# Reading an antibody interface on a transglycosylase SLT domain

The antibody Fv examined here covers a helix and the long loop that follows it on a Transglycosylase SLT domain-containing protein from Chloroflexota, with its edges reaching toward both ends of the target chain.

Target: MIDQVFGAYAPAAKRIATCESSMNPKARNTISIGGSHAEGLFQILYPSTWKGTSQASQSPYNASANIKAAHDIFVRDGHSWREWACQP

Starting design: VH: QVQLVQSGAEVKKPGSSVKVSCKASGGSLNDYTIHWVRQAPGQGLEWMGIIGPVIDIAWYNQRFKGRVTITADESTSTAYMELSSLRSEDTAVYYCARIDNSGDIYYYLDVWGQGTLVTVSS VL: DIVMTQTPLSLSVTPGQPASISCRSSQSLLKRDGRNKLHWYLQKPGQSPQLLIYEASNRFSGVPDRFSGSGSGTDFTLKISRVEAEDVGVYYCMQNRGAPNTFGQGTKLEIK

Here is the predicted structure of the unmutated complex.
């Protein structure tokens, strides 16, 4: 799943998912950040950051959707992980 | 009440492989992440890697690069850790442990298996 | 890797006396949400590790209130207000702020 979406960047993506959620696609941060919460495998802010991804209509707890949304963010930032505190 | 029950102790020769099992009872493997941690005799704890629920994606500590494989079989609620190309310094107790996935990102290992001693000697 | 350094590595305590264990990390464990990704475990002789304190200062269910955790960022402390015989074992701090997750070297607590 991560391999298919991230290709050559999959090792870095897996490391990010490890430190962000411990590979838990159901991970939920109950602390609000600007009215949003970090959700799912890559801890993407929902709804604020999530709504700008190709997966806006999907659940952030859907692992496939969260992976694709993370890839959207990575690509739009110029193949950068800068939106995640945990770096590759 | 969740319990993690591991396979029994093993004695292995250098260069061989070991596969340790970790069976979840009282819950579903799909509901939590399994971590593997080892402890050499008289030494501290060393994190080896994880496998995530449902998506079956593993990530490994790079110090074991190419030697560790972590898998899961949801149908039997069992996770596995395989360590290949064994060396004498791999003699250790191997633990599996789970993350509590109660809906907040606490990410701490609240349930541990009993440990599996793997002895590597010629 | 985030290096976790514990001091002291060994501690011998008379029953009823306090104990204090320090853990320092090579990088901040404080997340943007205000949580410190630092946890304390006790490994009693012959047993698997058990969780004592999560996120620096929260006692896990069933842990006596003589155990307390404090600190933030890179400096953390575990305190036992009055050591009992059952507290013997090795105490580990662990971080999951970064990958790989890493443990401190451990602090062996013994009864004098």
């Amino acid at each position: 799943m991560i391999d298919q979406v991230f290709g050559a960047y999959a090792p870095a993506a897996k490391r990010i998912a490890t430190c962000e959620s411990s590979m838990n696609p159901k991970a939920r941060n109950t602390i609000s950040i600007g009215g949003s919460h970090a959700e799912g495998l890559f801890q993407i802010l929902y709804p604020s950051t999530w709504k700008g991804t190709s997966q806006a209509s999907q659940s952030p707890y859907n692992a496939s959707a969260n992976i694709k949304a993370a890839h959207d963010i990575f690509v739009r930032d110029g193949h950068s992980w800068r939106e995640w505190a945990c770096q590759p | 009440q969740v319990q993690l029950v591991q396979s029994g102790a093993e004695v292995k020769k250098p260069g061989s492989s070991v596969k340790v099992s970790c069976k979840a009872s009282g819950g579903s493997l799909n509901d939590y992440t399994i971590h593997w941690v080892r402890q050499a005799p008289g030494q501290g704890l060393e994190w080896m890697g994880i496998i995530g629920p449902v998506i079956d994606i593993a990530w490994y500590n790079q110090r074991f690069k190419g030697r560790v494989t972590i898998t899961a079989d949801e149908s039997t609620s069992t996770a596995y850790m395989e360590l290949s190309s064994l060396r004498s310094e791999d003699t250790a107790v191997y633990y599996c442990a789970r993350i509590d996935n109660s809906g907040d990102i606490y990410y701490y290992l609240d349930v541990w298996g009993q440990g599996t001693l793997v002895t590597v000697s010629s | 890797d985030i290096v976790m350094t514990q001091t002291p590595l060994s501690l011998s305590v008379t029953p009823g006396q306090p104990a204090s264990i320090s853990c320092r990390s090579s990088q901040s464990l404080l997340k943007r949400d205000g949580r410190n990704k630092l946890h304390w475990y006790l490994q009693k002789p012959g047993q698997s590790p058990q969780l004592l304190i999560y996120e620096a200062s929260n006692r896990f269910s069933g842990v006596p209130d003589r155990f307390s955790g404090s600190g933030s960022g890179t400096d953390f402390t575990l305190k036992i207000s009055r050591v009992e015989a059952e507290d013997v074992g090795v105490y580990y701090c662990m971080q999951n702020r970064g990958a790989p997750n890493t443990f401190g070297q451990g602090t062996k607590l013994e009864i004098k």

All structures and outcomes are computed, with each substitution's effect inferred from a predicted interface and never measured. Numbering runs sequentially along each chain. Binder residues are marked VH or VL, and all others belong to the target. Each step modifies the baseline, the best design so far, and is compared with it.

Step 1. VH I57K and VL R97V are made together. VH Ile57 rests against target Ile2, Lys14 and Met23, and VL Arg97 against Ala85. The predicted effect is a severe impairment, so neither is kept. The variant has no reliable placement on the target. A positive charge near Lys14 may be unfavorable, but the pair cannot separate the causes.

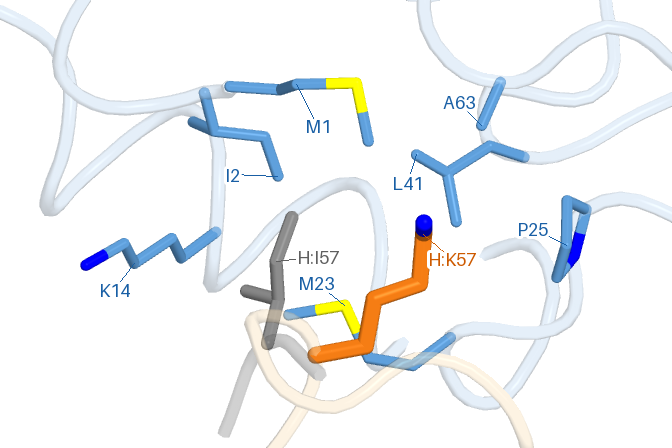
VH I57K, with the old side chain gray, the new one orange and target residues, including Ile2, Lys14 and Met23, blue. Dashes in these pictures mark polar contacts in a single prediction; only those that persist from model to model count as bonds in the text.

Step 2. VH I105G removes a CDR-H3 side chain lying against target Arg28 and Asn29. In predicted binding, the variant is impaired, and it is dropped. Its position on the target is uncertain. Glycine probably sacrifices packing while making the loop more flexible.

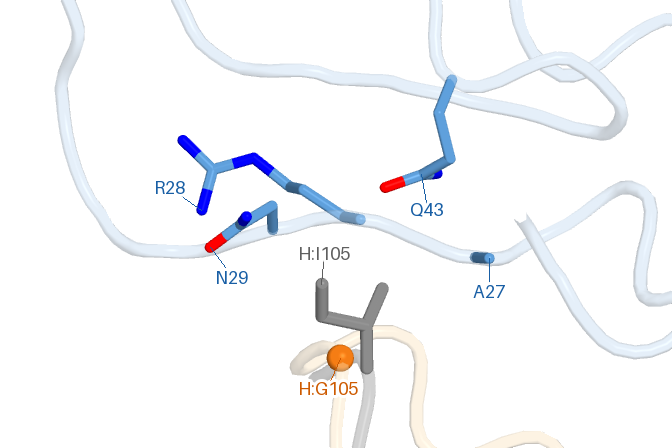
VH I105G beside target Arg28, Asn29 and Gln43.

Step 3. Here VL R97I is examined, replacing the CDR-L3 arginine that touches target Ala85. Modelled binding is enhanced, and this becomes the baseline. The isoleucine only grazes Cys19 and Cys86, but elsewhere VH Pro53 now meets Asn24, VH Ile55 meets Met1 and VH Ile105 meets Gln43. The benefit may therefore lie in how the whole Fv settles.

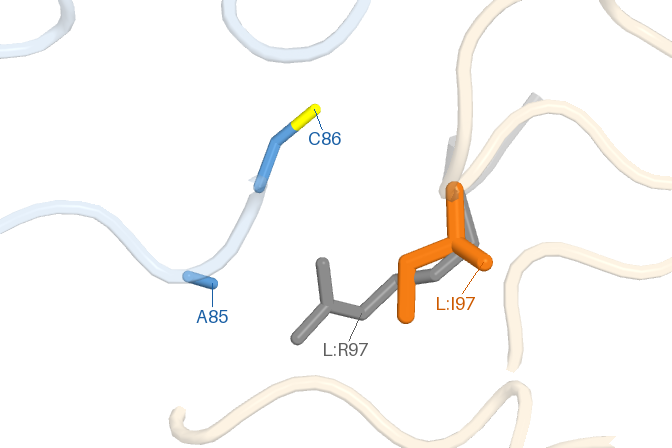
VL R97I with target Ala85 and Cys86.

Step 4. VH Ile57, in CDR-H2, contacts target Ile2, Lys14 and Met23. Once VH I57R is made, the predicted interaction is badly undermined, and the baseline stands. No dependable bound arrangement emerges. Consistent with step 1, a long cationic side chain seems ill suited to a partly hydrophobic patch that already holds a lysine.

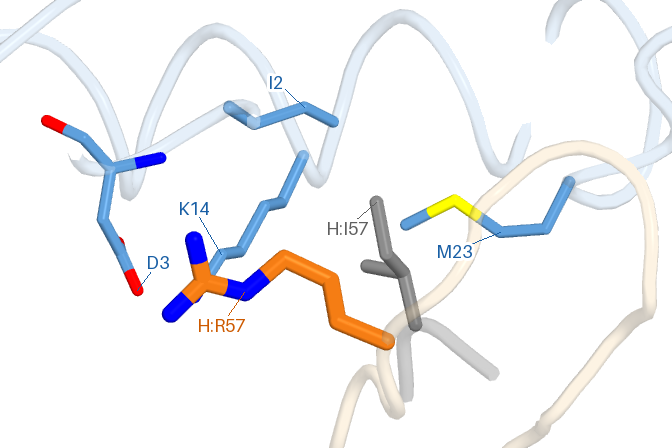
VH I57R, laid onto the earlier design's pose, near target Ile2, Lys14 and Met23.

Step 5. VH Y107M replaces a CDR-H3 tyrosine that has no consistent target contact in the current baseline. The prediction is an improvement, and the substitution is carried forward. Methionine lies against Glu20, Ser21 and Ser22, although VH Val54 loses Pro25. A flexible, unbranched chain plausibly fits the end of the helix better than a rigid ring.

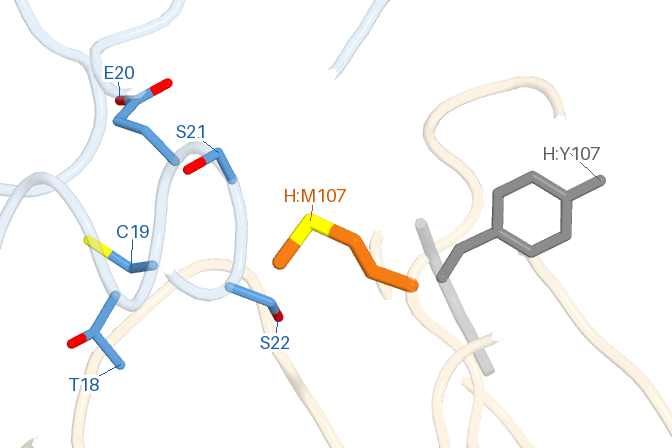
VH Y107M beside target Glu20, Ser21 and Ser22.

Step 6. VH T33N changes a CDR-H1 threonine that touches target Ser22 and hydrogen-bonds to its backbone. Binding-wise, the variant is predicted to be impaired, so threonine stays. Asparagine makes the same contacts, while VH Ile55 loses Ala63. The local contacts do not explain the result.

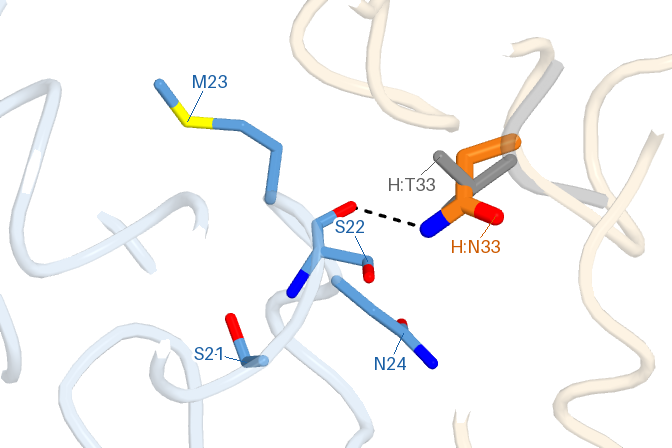
VH T33N with target Ser22, Met23 and Asn24.

Step 7. Next comes VH G52F, at a CDR-H2 glycine that just brushes target Ser22 and Met23. Computed binding is greatly diminished, and glycine is retained. The variant cannot be placed with confidence, probably because a phenyl ring has no room so close to the target loop.

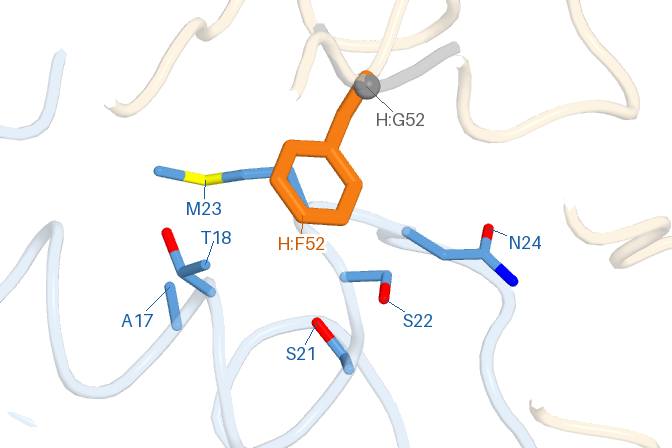
VH G52F, laid onto the earlier design's pose, near target Thr18, Ser22 and Met23.

Step 8. VH Trp59 covers target Lys14, Arg15 and Thr18, while VH Ile105 contacts Arg28, Asn29 and Gln43 and shares a backbone hydrogen bond with Arg28. Once VH W59Y/I105L is made, the modelled interaction is roughly preserved, and the baseline remains. Tyrosine covers the same helical residues, suggesting that another aromatic ring can serve. Leucine keeps the backbone bond but packs only against Gln43.

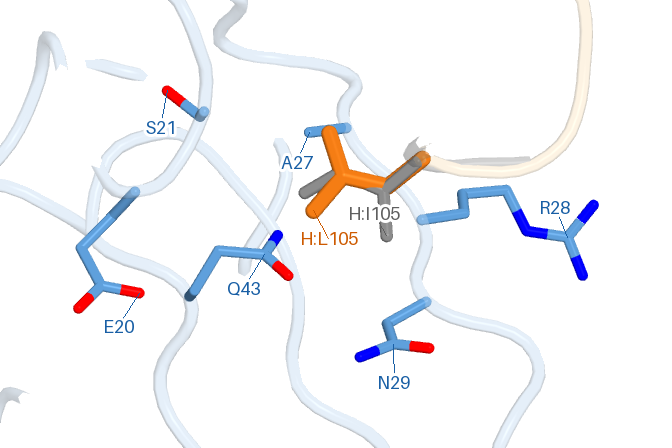
VH I105L beside target Arg28, Asn29 and Gln43.

Step 9. VH P53N is paired with VL R35H. The proline touches target Asn24, and the arginine hydrogen-bonds to Asn29 and leans on Ile31. A large impairment is predicted, and both are discarded. Asparagine finds no stable contact, and histidine keeps Ile31 but loses the hydrogen bond. Gains elsewhere, including a bond from VL Arg32 to the Glu83 backbone, do not compensate. Either lost loop rigidity or histidine's shorter reach could be responsible.

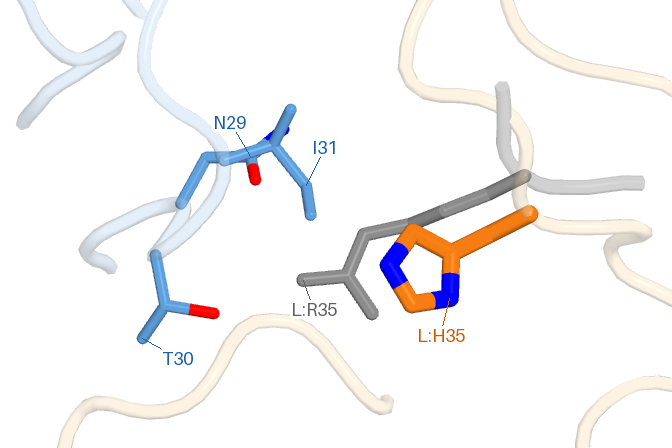
VL R35H with target Asn29, Thr30 and Ile31.

Step 10. VH I55Y replaces a CDR-H2 isoleucine resting on target Leu41 and Ala63. The variant's expected binding is impaired, so it is set aside. Tyrosine touches Met1, Pro25 and Ala63 but leaves Leu41, and VH Ile105 stops packing against Arg28. This hydrophobic patch may prefer a compact aliphatic group.

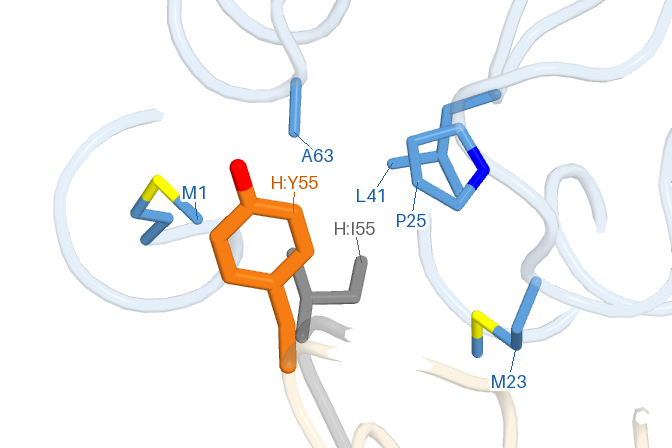
VH I55Y among target Met1, Pro25, Leu41 and Ala63.

Step 11. VH D104Y is examined at a CDR-H3 aspartate that sits against target Thr30, hydrogen-bonding to its backbone and side chain. Predicted binding is sharply diminished, and aspartate stays. No trustworthy complex results. Tyrosine likely cannot reproduce the short carboxylate's bonding geometry.

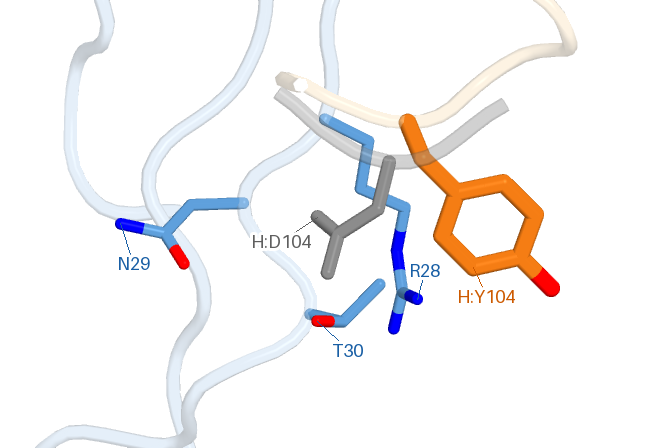
VH D104Y beside target Arg28, Asn29 and Thr30.

Step 12. VH Ile105 contacts target Arg28, Asn29 and Gln43. Once VH I105L is made alone, the computed interaction is undermined, and isoleucine is kept. Leucine retains Asn29, Gln43 and the backbone bond to Arg28 but no longer packs against that arginine, and VH Ile55 loses Ala63. Side-chain branching may matter, though the contacts do not explain why leucine is tolerated in step 8.

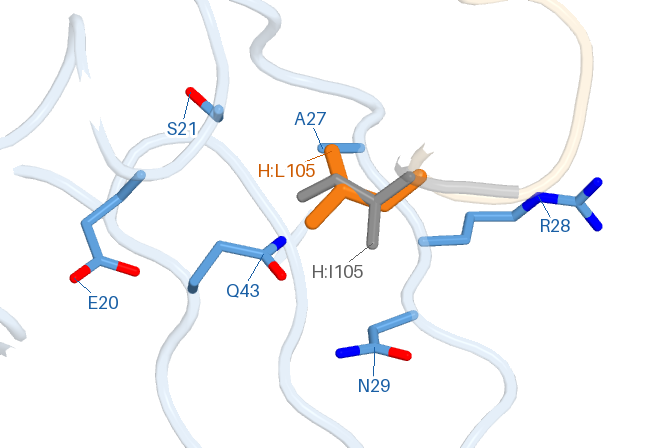
VH I105L with target Ala27, Arg28, Asn29 and Gln43.

Step 13. VL I97K/N101H alters CDR-L3, where the isoleucine grazes target Cys19 and Cys86 and the asparagine has no persistent contact. An improvement is predicted, and both join the baseline. Lysine lightly touches Cys19, Ala85 and Cys86, and histidine brushes Thr18 and Cys19. VH Asn101 gains a backbone hydrogen bond to Asn24 and VH Ile57 gains Lys14, while VH Ile55 and VH Ile105 lose packing with Ala63 and Arg28, respectively. The benefit may be indirect, and neither substitution can be credited alone.

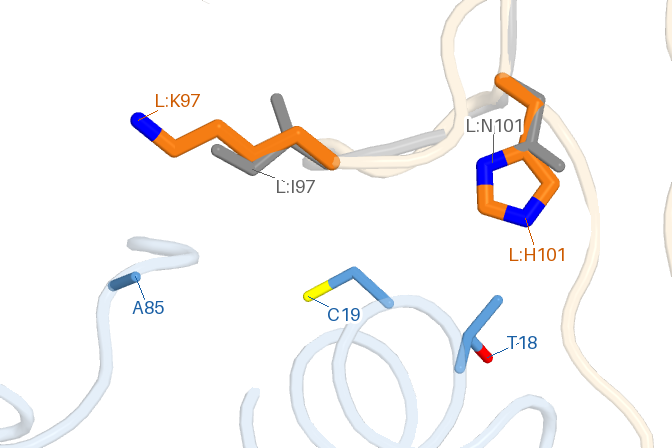
VL I97K/N101H near target Thr18, Cys19 and Ala85.

Step 14. VH N101I accompanies VL D33Y. The asparagine hydrogen-bonds to target Asn24, while the aspartate bonds to Asn29 and touches Ile31 and Ile33. In modelled binding, the variant is heavily impaired, and it is dropped. Isoleucine meets Asn24 and Pro25 without hydrogen bonds. Tyrosine contacts Asn29, Ile33, Ala38 and Leu45, with a backbone bond to Asn29. The Fv shifts, separating VH Thr33 from Ser22 and VH Ile50 from Thr18, which suggests that one or both polar side chains help hold it in register.

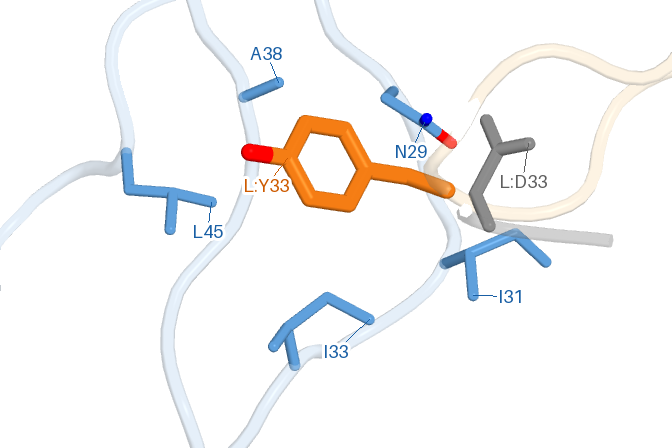
VL D33Y among target Asn29, Ile33, Ala38 and Leu45.

Step 15. Here VH H35A/W59P is examined. The histidine skims target Ser22, and the tryptophan covers Lys14, Arg15 and Thr18. Expected binding is greatly diminished, so the baseline holds. Alanine makes no lasting contact, proline reaches only Thr18, and losses elsewhere include the backbone bond between VH Ile105 and Arg28. Uncovering the helix is a plausible cause, but the alanine may contribute too.

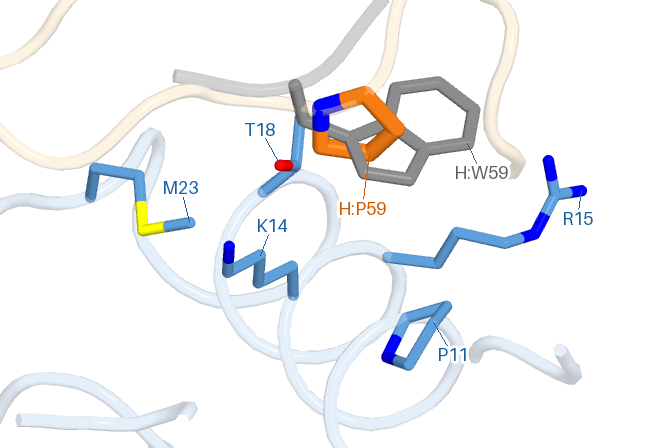
VH W59P beside target Lys14, Arg15 and Thr18.

Step 16. VH Trp59 still lies across target Lys14, Arg15 and Thr18. Once VH W59Y is made alone, the predicted interaction is about that of the baseline, which is retained. Tyrosine keeps those contacts, and VL Lys31 gains Ala85. Either ring apparently offers enough flat surface for these helical side chains.

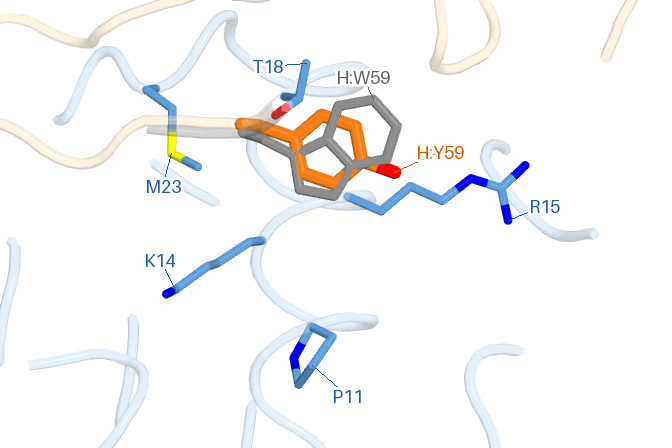
VH W59Y with target Lys14, Arg15 and Thr18.

Step 17. VH I57N replaces the isoleucine touching target Ile2, Lys14 and Met23. The prediction is a wash, and the baseline stays. Asparagine keeps only Met23 and VH Ile55 loses Leu41, while VH Pro53 gains Pro25 and VL Lys31 gains Ala85. Since a small polar residue is tolerated, arginine's penalty in step 4 more likely reflects charge or length than lost hydrophobic contact.

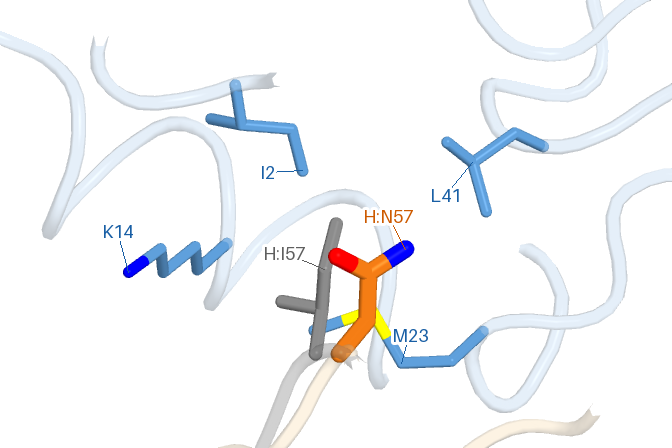
VH I57N near target Ile2, Lys14, Met23 and Leu41.

The best design overall is the step 13 variant, carrying VH Y107M and VL R97K/N101H relative to the start. Its predicted binding is far better than the starting design's, and its interface is modelled with confidence.

Final design: VH: QVQLVQSGAEVKKPGSSVKVSCKASGGSLNDYTIHWVRQAPGQGLEWMGIIGPVIDIAWYNQRFKGRVTITADESTSTAYMELSSLRSEDTAVYYCARIDNSGDIYMYLDVWGQGTLVTVSS VL: DIVMTQTPLSLSVTPGQPASISCRSSQSLLKRDGRNKLHWYLQKPGQSPQLLIYEASNRFSGVPDRFSGSGSGTDFTLKISRVEAEDVGVYYCMQNKGAPHTFGQGTKLEIK

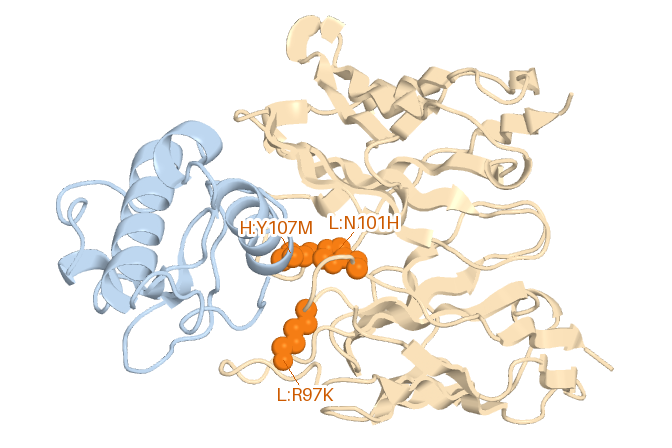
The final complex, with the target pale blue, the binder pale orange and side chains that differ from the start as orange spheres.

Along the target helix, the predictions favor an aromatic residue, tryptophan or tyrosine, at VH 59 over Lys14, Arg15 and Thr18, and methionine at VH 107 against Cys19 through Ser22. Along the loop, they favor keeping the hydrogen-bonding partners: VH Thr33 for Ser22, VH Asp104 for Thr30 and, on the evidence of paired substitutions only, VH Asn101 for Asn24 and VL Asp33 and VL Arg35 for Asn29. Isoleucine is preferred at VH 55 and VH 105, and VL Lys97 with VL His101 is favored as a pair despite light contact.

The predictions argue against bulk at VH 52, a long positive side chain at VH 57, glycine at VH 105, and exchanging the loop's polar partners for larger or more hydrophobic residues.